A tryptophan sits on a helix of the SCP domain-containing protein from Octopus bimaculoides, with a tyrosine about a turn away on either side and a proline- and glycine-containing loop close by. That patch is the site for a 66-residue helical minibinder. No experiment stands behind what follows: the structures and every verdict on binding are computed.

Target sequence: MCHCSFLIGSLSDTEEYYMVSAHNTLRRRTNKQELKWSPYLSRWANYIIRCDEEYPGPRSAYTNFGKLFTSDRDKDQVLRVGNRKWYRRNCAVYHVVFQWGNEGYDVTRELQTGCRTPSDRDTCNHNTNIMADDIENVGCAALDCLNFKQLTCIYK

Starting binder: KTMLEQLLDIVQERLKTKSQLETFKELVEDELKKANDKDKPTYKEVLKEIDKQIAKKDKSGDDDDN

The binder's second helix lies along target Tyr40, Trp44 and Tyr47, while its first follows the loop around target Tyr55. Each variant is built from and compared with the reference, the best design so far. All changes are to the binder.

Problem: What does Glu31→Val do in the second helix?

Solution: It is predicted to destabilize the complex severely. Glutamate hydrogen-bonds to target Tyr40 and rests against that ring, Trp44 and Pro58. Valine is shorter and cannot form the bond, which may be why no reliable binding arrangement emerges.

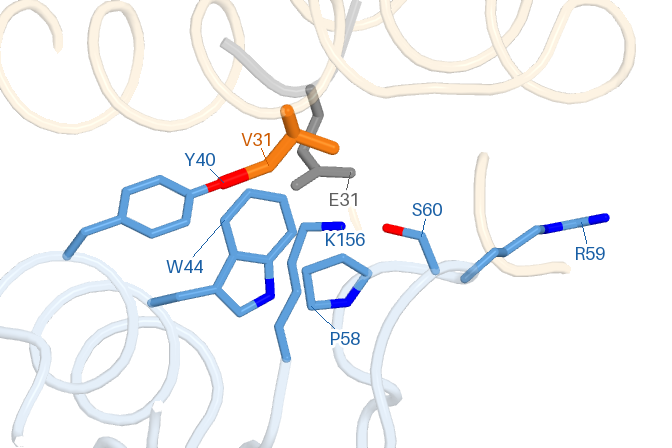
Glu31→Val near target Tyr40, Trp44 and Pro58, with the old side chain gray, the new one orange and target residues blue. Throughout, dashed lines are the polar contacts of just the one model drawn; the description keeps to bonds found in a majority of the models.

Problem: How does Asp30→Trp/Tyr43→Arg fare, spanning the second and third helices?

Solution: A large destabilization is predicted. Binder Asp30 leans on target Tyr40, and binder Tyr43 grazes target Arg59. The variant cannot be placed with confidence. Tryptophan's bulk or repulsion between the arginines could be responsible.

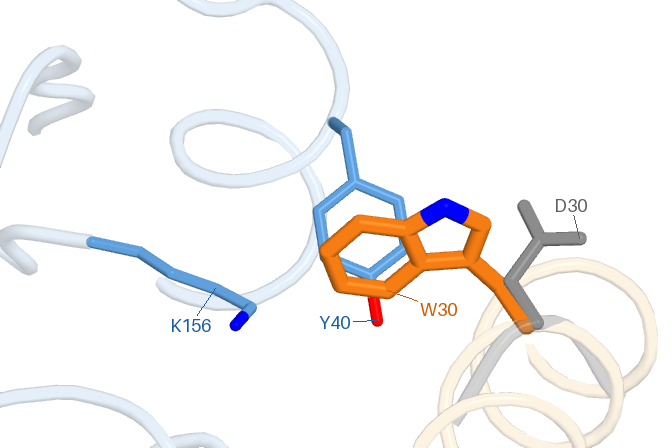
Asp30→Trp beside target Tyr40 and Lys156, with the variant overlaid on the earlier design's pose.

Problem: What follows from Met3→Gln/Asp9→Gln in the first helix?

Solution: The pair is predicted to stabilize the complex and becomes the reference. Binder position 3 trades contact with target Arg59 for a hydrogen bond to the backbone of Gly57, while position 9 keeps its bond to target Tyr55. An amide suits exposed loop backbone, though either change could supply the gain.

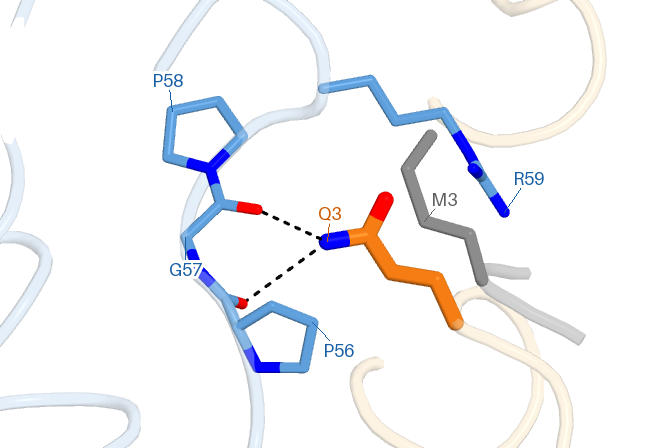
Met3→Gln beside the target loop from Pro56 to Arg59.

Problem: Does Thr23→Arg, in the second helix, make a difference?

Solution: Predicted stability stays about level, and the reference stands. Threonine sits against target Tyr47, whereas arginine only skims it. That particular contact seems to matter little.

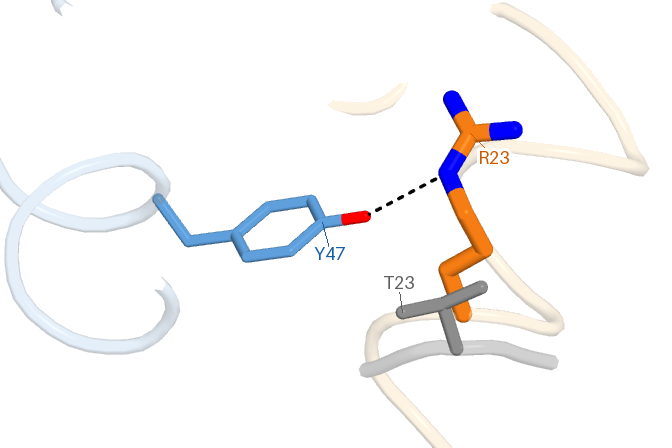
Thr23→Arg next to target Tyr47.

Problem: What about Leu27→Ala/Tyr43→Arg, in the second and third helices?

Solution: This is predicted to destabilize the complex greatly, leaving its geometry uncertain. Binder Leu27 nestles among target Tyr40, Arg43, Trp44 and Tyr47, a space alanine is too small to fill. Binder Tyr43, which now hydrogen-bonds to the backbone of target Arg59, is also replaced, so the cause is unresolved.

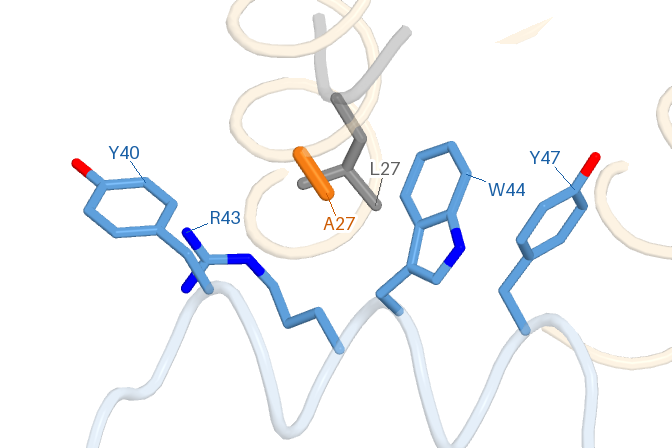
Leu27→Ala among target Tyr40, Arg43, Trp44 and Tyr47.

Problem: Where does Glu31→Ala/Lys34→Val take the second helix?

Solution: Toward a much less stable predicted complex, with no dependable docking. In the reference, binder Glu31 hydrogen-bonds to target Tyr40 and Ser60 and forms a salt bridge with Lys156. Valine removes binder Lys34's like charge near Lys156, but losing the carboxylate probably outweighs any relief.

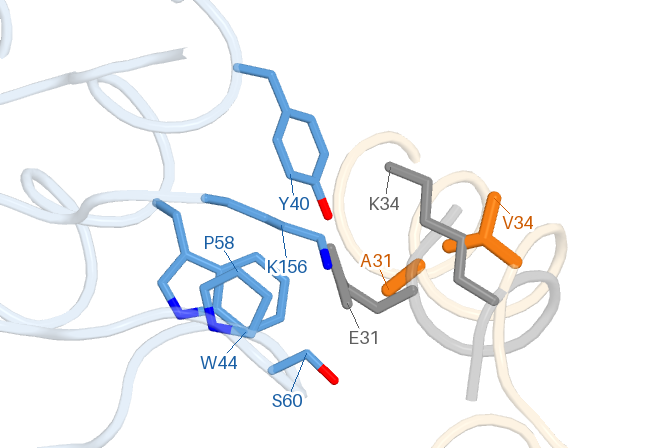
Glu31→Ala/Lys34→Val near target Tyr40, Ser60 and Lys156.

Problem: What is the effect of Gln20→Phe/Phe24→Ile, a turn apart in the second helix?

Solution: The variant is predicted to destabilize the complex sharply. Binder Phe24 lies against target Tyr47, which Gln20 only brushes. No trustworthy structure results, but a ring at position 20 apparently cannot stand in for the one at 24.

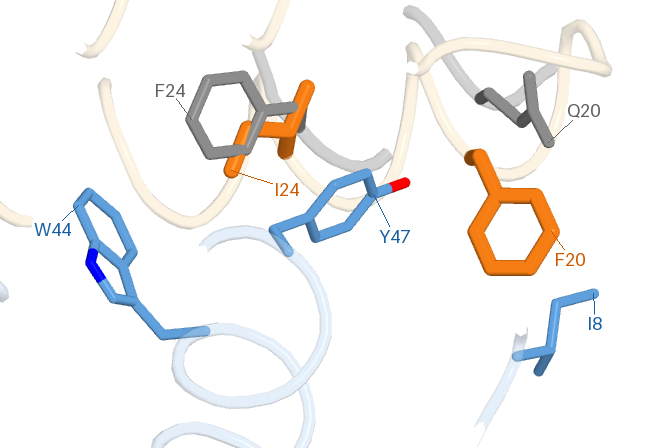
Phe24→Ile/Gln20→Phe near target Trp44 and Tyr47.

Problem: How does the complex respond to Gln3→Tyr/Asp30→Glu, in the first and second helices?

Solution: The changes are predicted to stabilize it, and both carry forward. Tyrosine keeps the hydrogen bond to target Gly57 and adds a broad surface against Pro56 and Arg59. Glu30 touches target Tyr40 as aspartate did. Nearby, binder Gln6 and Gln9 settle against the loop, while Lys1 and Arg14 give up some hydrogen bonds.

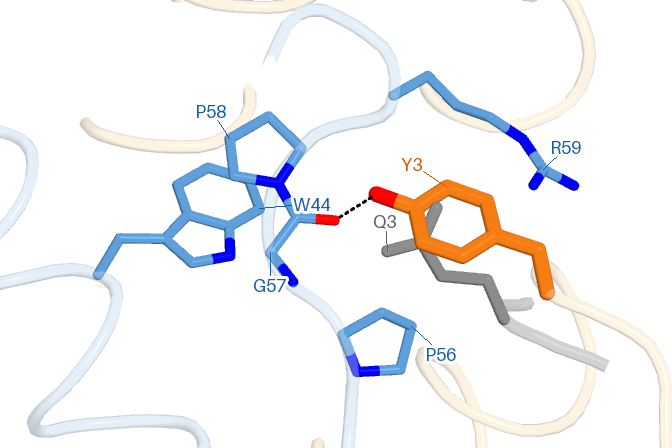
Gln3→Tyr beside target Pro56, Gly57 and Arg59.

Problem: What happens with Glu30→Ile in the second helix?

Solution: Destabilization is predicted. Isoleucine still meets target Tyr40, but binder Leu27 loses its backbone hydrogen bond to that residue, and Arg14 loses its salt bridge to target Asp52. A side chain branched close to the backbone may shift how the helix sits.

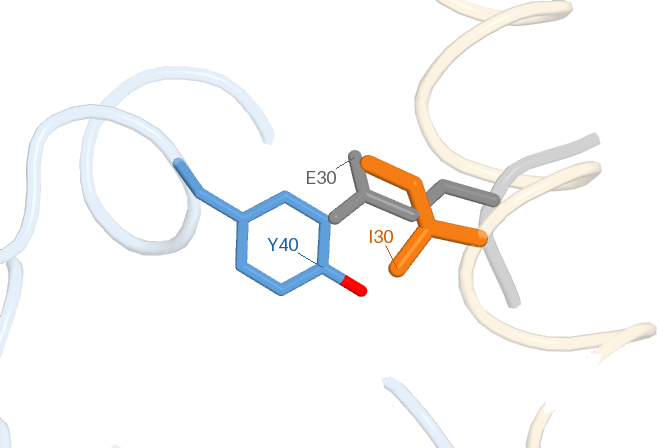
Glu30→Ile against target Tyr40.

Problem: What does Tyr3→Gln do alone in the first helix?

Solution: The reversal is predicted to destabilize the complex. Glutamine bonds to the backbone of target Pro56 and Gly57 but lacks the ring's snug fit against Pro56 and Arg59. With binder Glu30 held constant, this shows that tyrosine contributes in its own right.

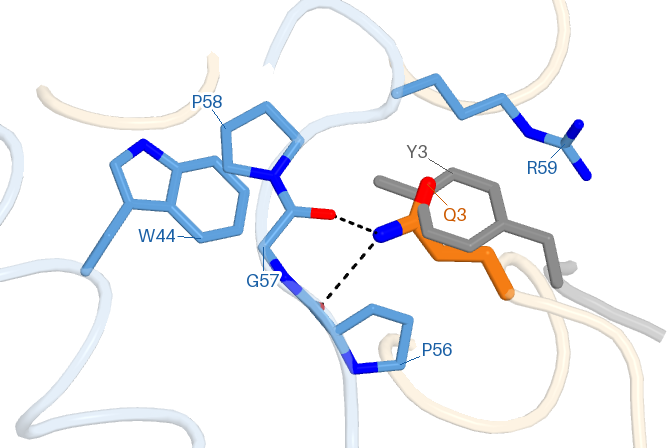
Tyr3→Gln along target Pro56, Gly57 and Arg59.

Problem: And Tyr3→Phe at the same position?

Solution: Here the predicted destabilization is large. Phenylalanine preserves the contacts with target Pro56 and Arg59, but without a hydroxyl it cannot bond to Gly57. Taken with the glutamine result, this suggests that both ring and hydrogen bond count, the bond perhaps more.

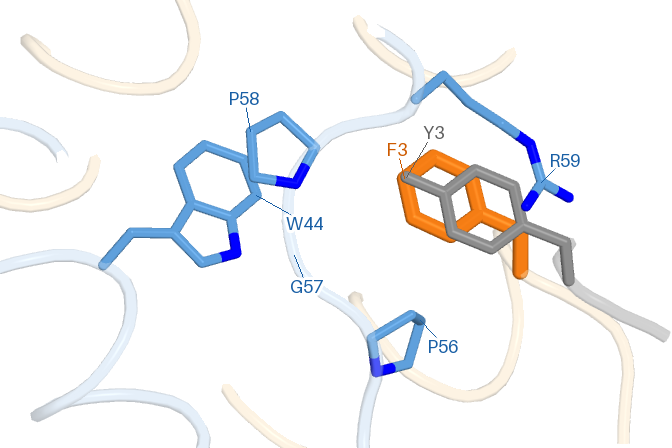
Tyr3→Phe along target Pro56, Gly57 and Arg59.

Problem: What comes of Leu27→Trp, midway along the second helix?

Solution: It is predicted to destabilize the complex markedly. Tryptophan reaches target Tyr40, Arg43 and Trp44, but loses Tyr47 and the backbone hydrogen bond to Tyr40. Binder Arg14 also loses its salt bridges, as though the larger ring displaces the binder.

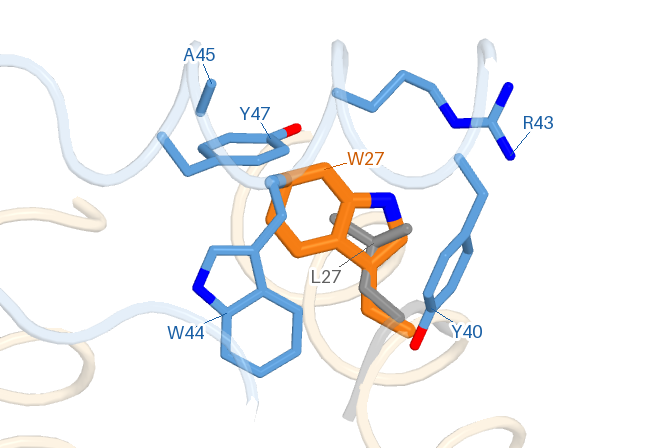
Leu27→Trp among target Tyr40, Arg43, Trp44 and Tyr47.

Problem: How does Arg14→Gly/Asp39→Pro play out in the first and third helices?

Solution: The predicted complex is destabilized. Binder Arg14 forms salt bridges with target Asp52 and Glu53 and a hydrogen bond to Tyr55; glycine retains only a backbone bond to target Arg50. Proline drops position 39's contact with target Arg59. Both new residues can also unsettle helices, so neither can be singled out.

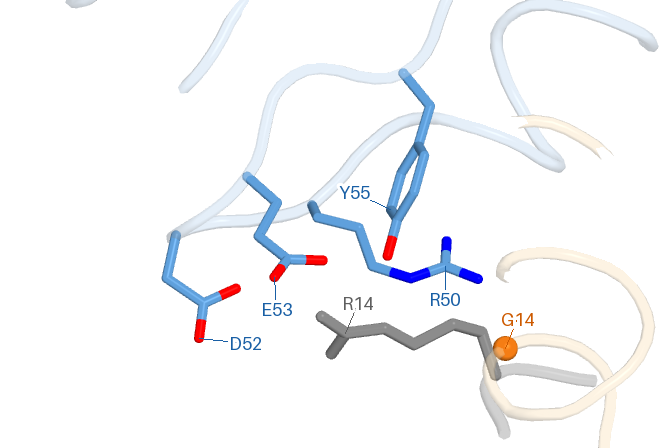
Arg14→Gly near target Arg50, Asp52, Glu53 and Tyr55.

Problem: What does Lys34→Glu do late in the second helix?

Solution: This change is predicted to stabilize the complex and joins the reference. Lysine held a positive charge near target Lys156, whereas glutamate forms a salt bridge with it. Turning repulsion into attraction is the likely benefit, although contacts along the first helix also shift.

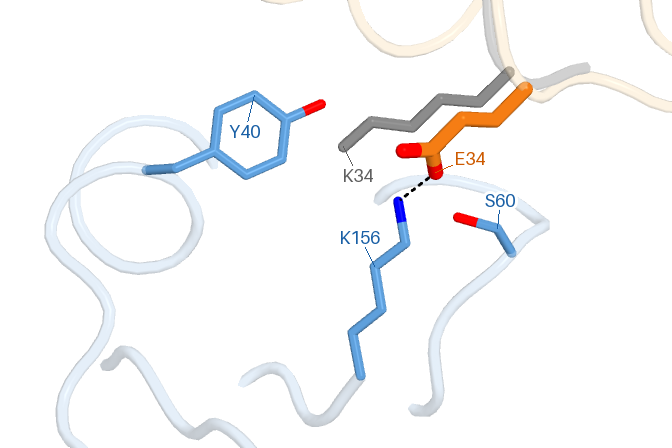
Lys34→Glu near target Tyr40, Ser60 and Lys156.

Problem: What results from Lys1→Met/Leu27→Phe, at the N-terminus and in the second helix?

Solution: Strong destabilization is the prediction. Methionine gives up binder Lys1's salt bridge to target Glu53 and hydrogen bond to Tyr55. Phenylalanine, like tryptophan, loses target Tyr47 and the backbone bond to Tyr40. The resemblance suggests a poor fit at position 27, though both changes may contribute.

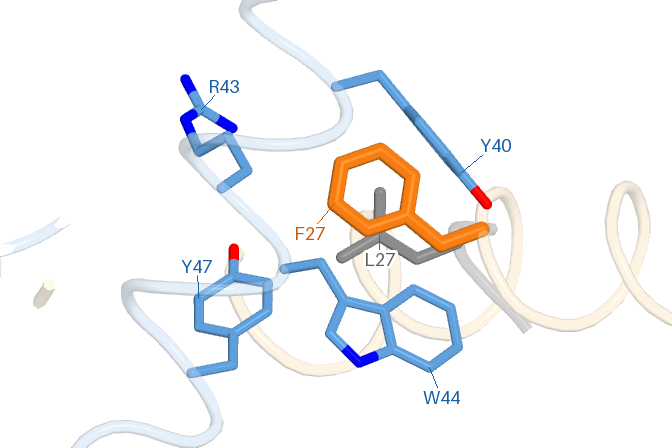
Leu27→Phe among target Tyr40, Arg43, Trp44 and Tyr47.

Problem: How do the first and second helices take Leu7→Ile/Glu31→Lys?

Solution: The combination is predicted to destabilize the complex heavily. Binder position 7 moves from a glancing contact with target Trp44 to one with Pro56. Lys31 finds the backbone of target Arg59, but abandons the bonds to Tyr40 and Ser60 and puts a like charge near Lys156. That reversal is the likelier cause.

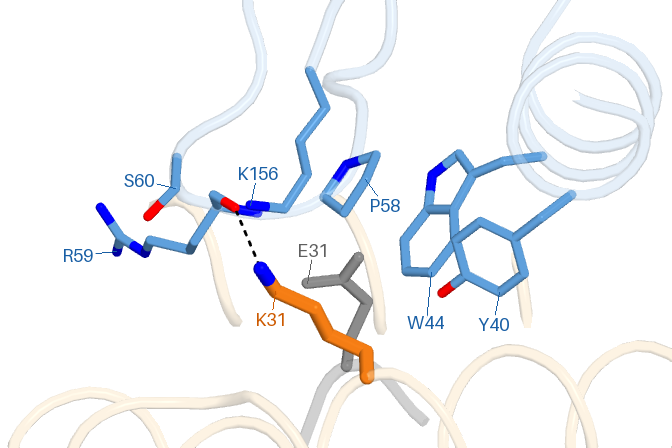
Glu31→Lys near target Tyr40, Arg59, Ser60 and Lys156.

Problem: What does Tyr3→Lys bring to the first helix?

Solution: A steep drop in predicted stability, with the binder's placement left in doubt. Lysine can donate hydrogen bonds, but it has no ring to lay across target Pro56, Gly57 and Arg59, and its charge may clash with the arginine.

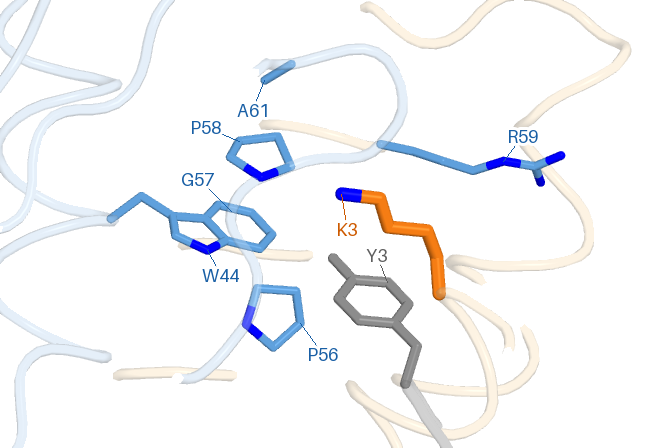
Tyr3→Lys beside target Pro56, Gly57 and Arg59.

Problem: What about Phe24→Leu/Leu27→Asn in the second helix?

Solution: Together they are predicted to destabilize the complex drastically. Both original binder residues contact target Trp44 and Tyr47. A smaller side chain and a polar one would plausibly cover those rings less well, but the model offers no credible arrangement to inspect.

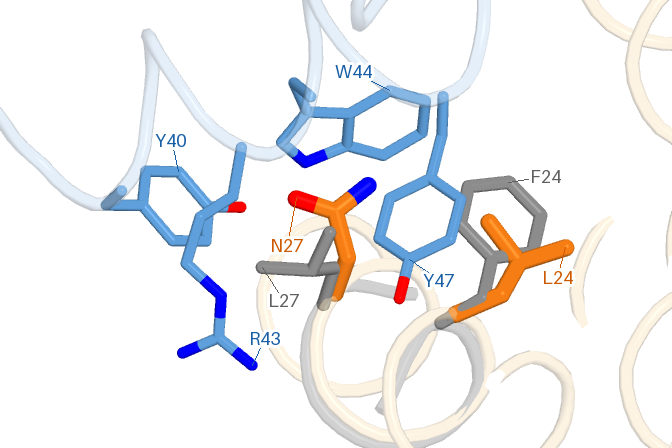
Leu27→Asn/Phe24→Leu near target Tyr40, Trp44 and Tyr47, with the variant overlaid on the earlier design's pose.

Problem: Does Lys1→Arg at the N-terminus alter anything?

Solution: Predicted stability is essentially unchanged, so the reference keeps lysine. Arginine preserves the salt bridge to target Glu53 and loses the hydrogen bond to Tyr55. Either positive side chain appears to serve.

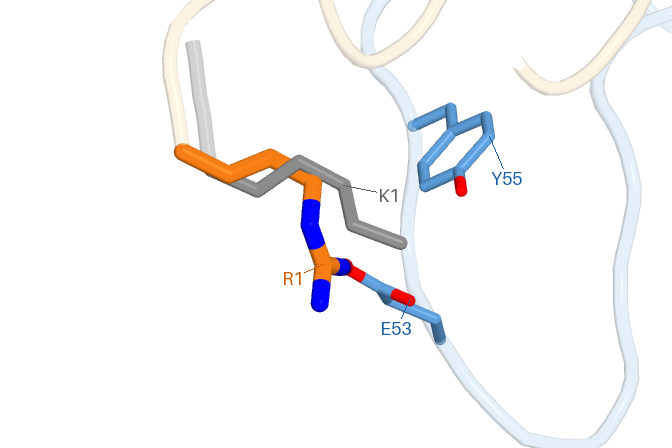
Lys1→Arg near target Glu53 and Tyr55.

The best design overall carries Met3→Tyr/Asp9→Gln/Asp30→Glu/Lys34→Glu. It is predicted to form a far more stable complex than the starting binder, with a confidently modelled interface.

Final binder: KTYLEQLLQIVQERLKTKSQLETFKELVEEELKEANDKDKPTYKEVLKEIDKQIAKKDKSGDDDDN

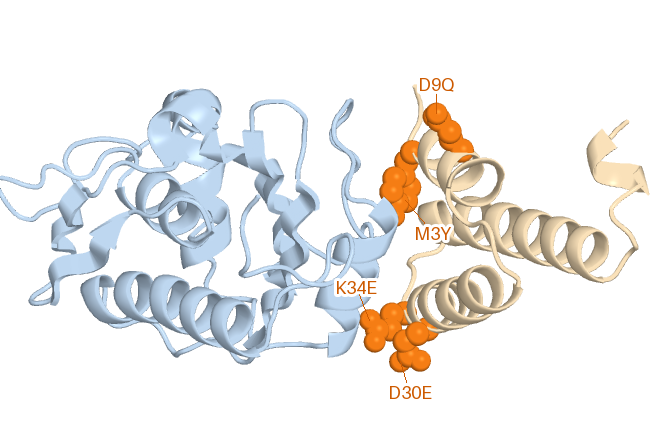
The final complex, with the target pale blue, the binder pale orange and side chains that differ from the start shown as orange spheres.

For this target, the predictions favor a close hydrophobic fit bordered by well-matched polar groups. Binder Leu27 sits at the center, among target Tyr40, Arg43, Trp44 and Tyr47, with Phe24 alongside. Every variant that makes position 27 smaller, aromatic or polar, or removes the ring at 24, fares much worse, although most carry a second change.

Around that center, the predictions favor glutamate at binder position 31 for target Tyr40, Ser60 and Lys156, another at 34 for Lys156, and glutamate over isoleucine at 30. Position 3 does best with tyrosine, whose ring covers the target loop while it bonds to Gly57. Binder Gln9 bonds to target Tyr55, and Lys1 and Arg14 reach the partly acidic stretch around it, though the evidence for each is less direct. The things to avoid are positive charge facing target Lys156 or Arg59, extra bulk at binder position 27, and nonpolar replacements that remove the hydrogen bonds at positions 3 and 31.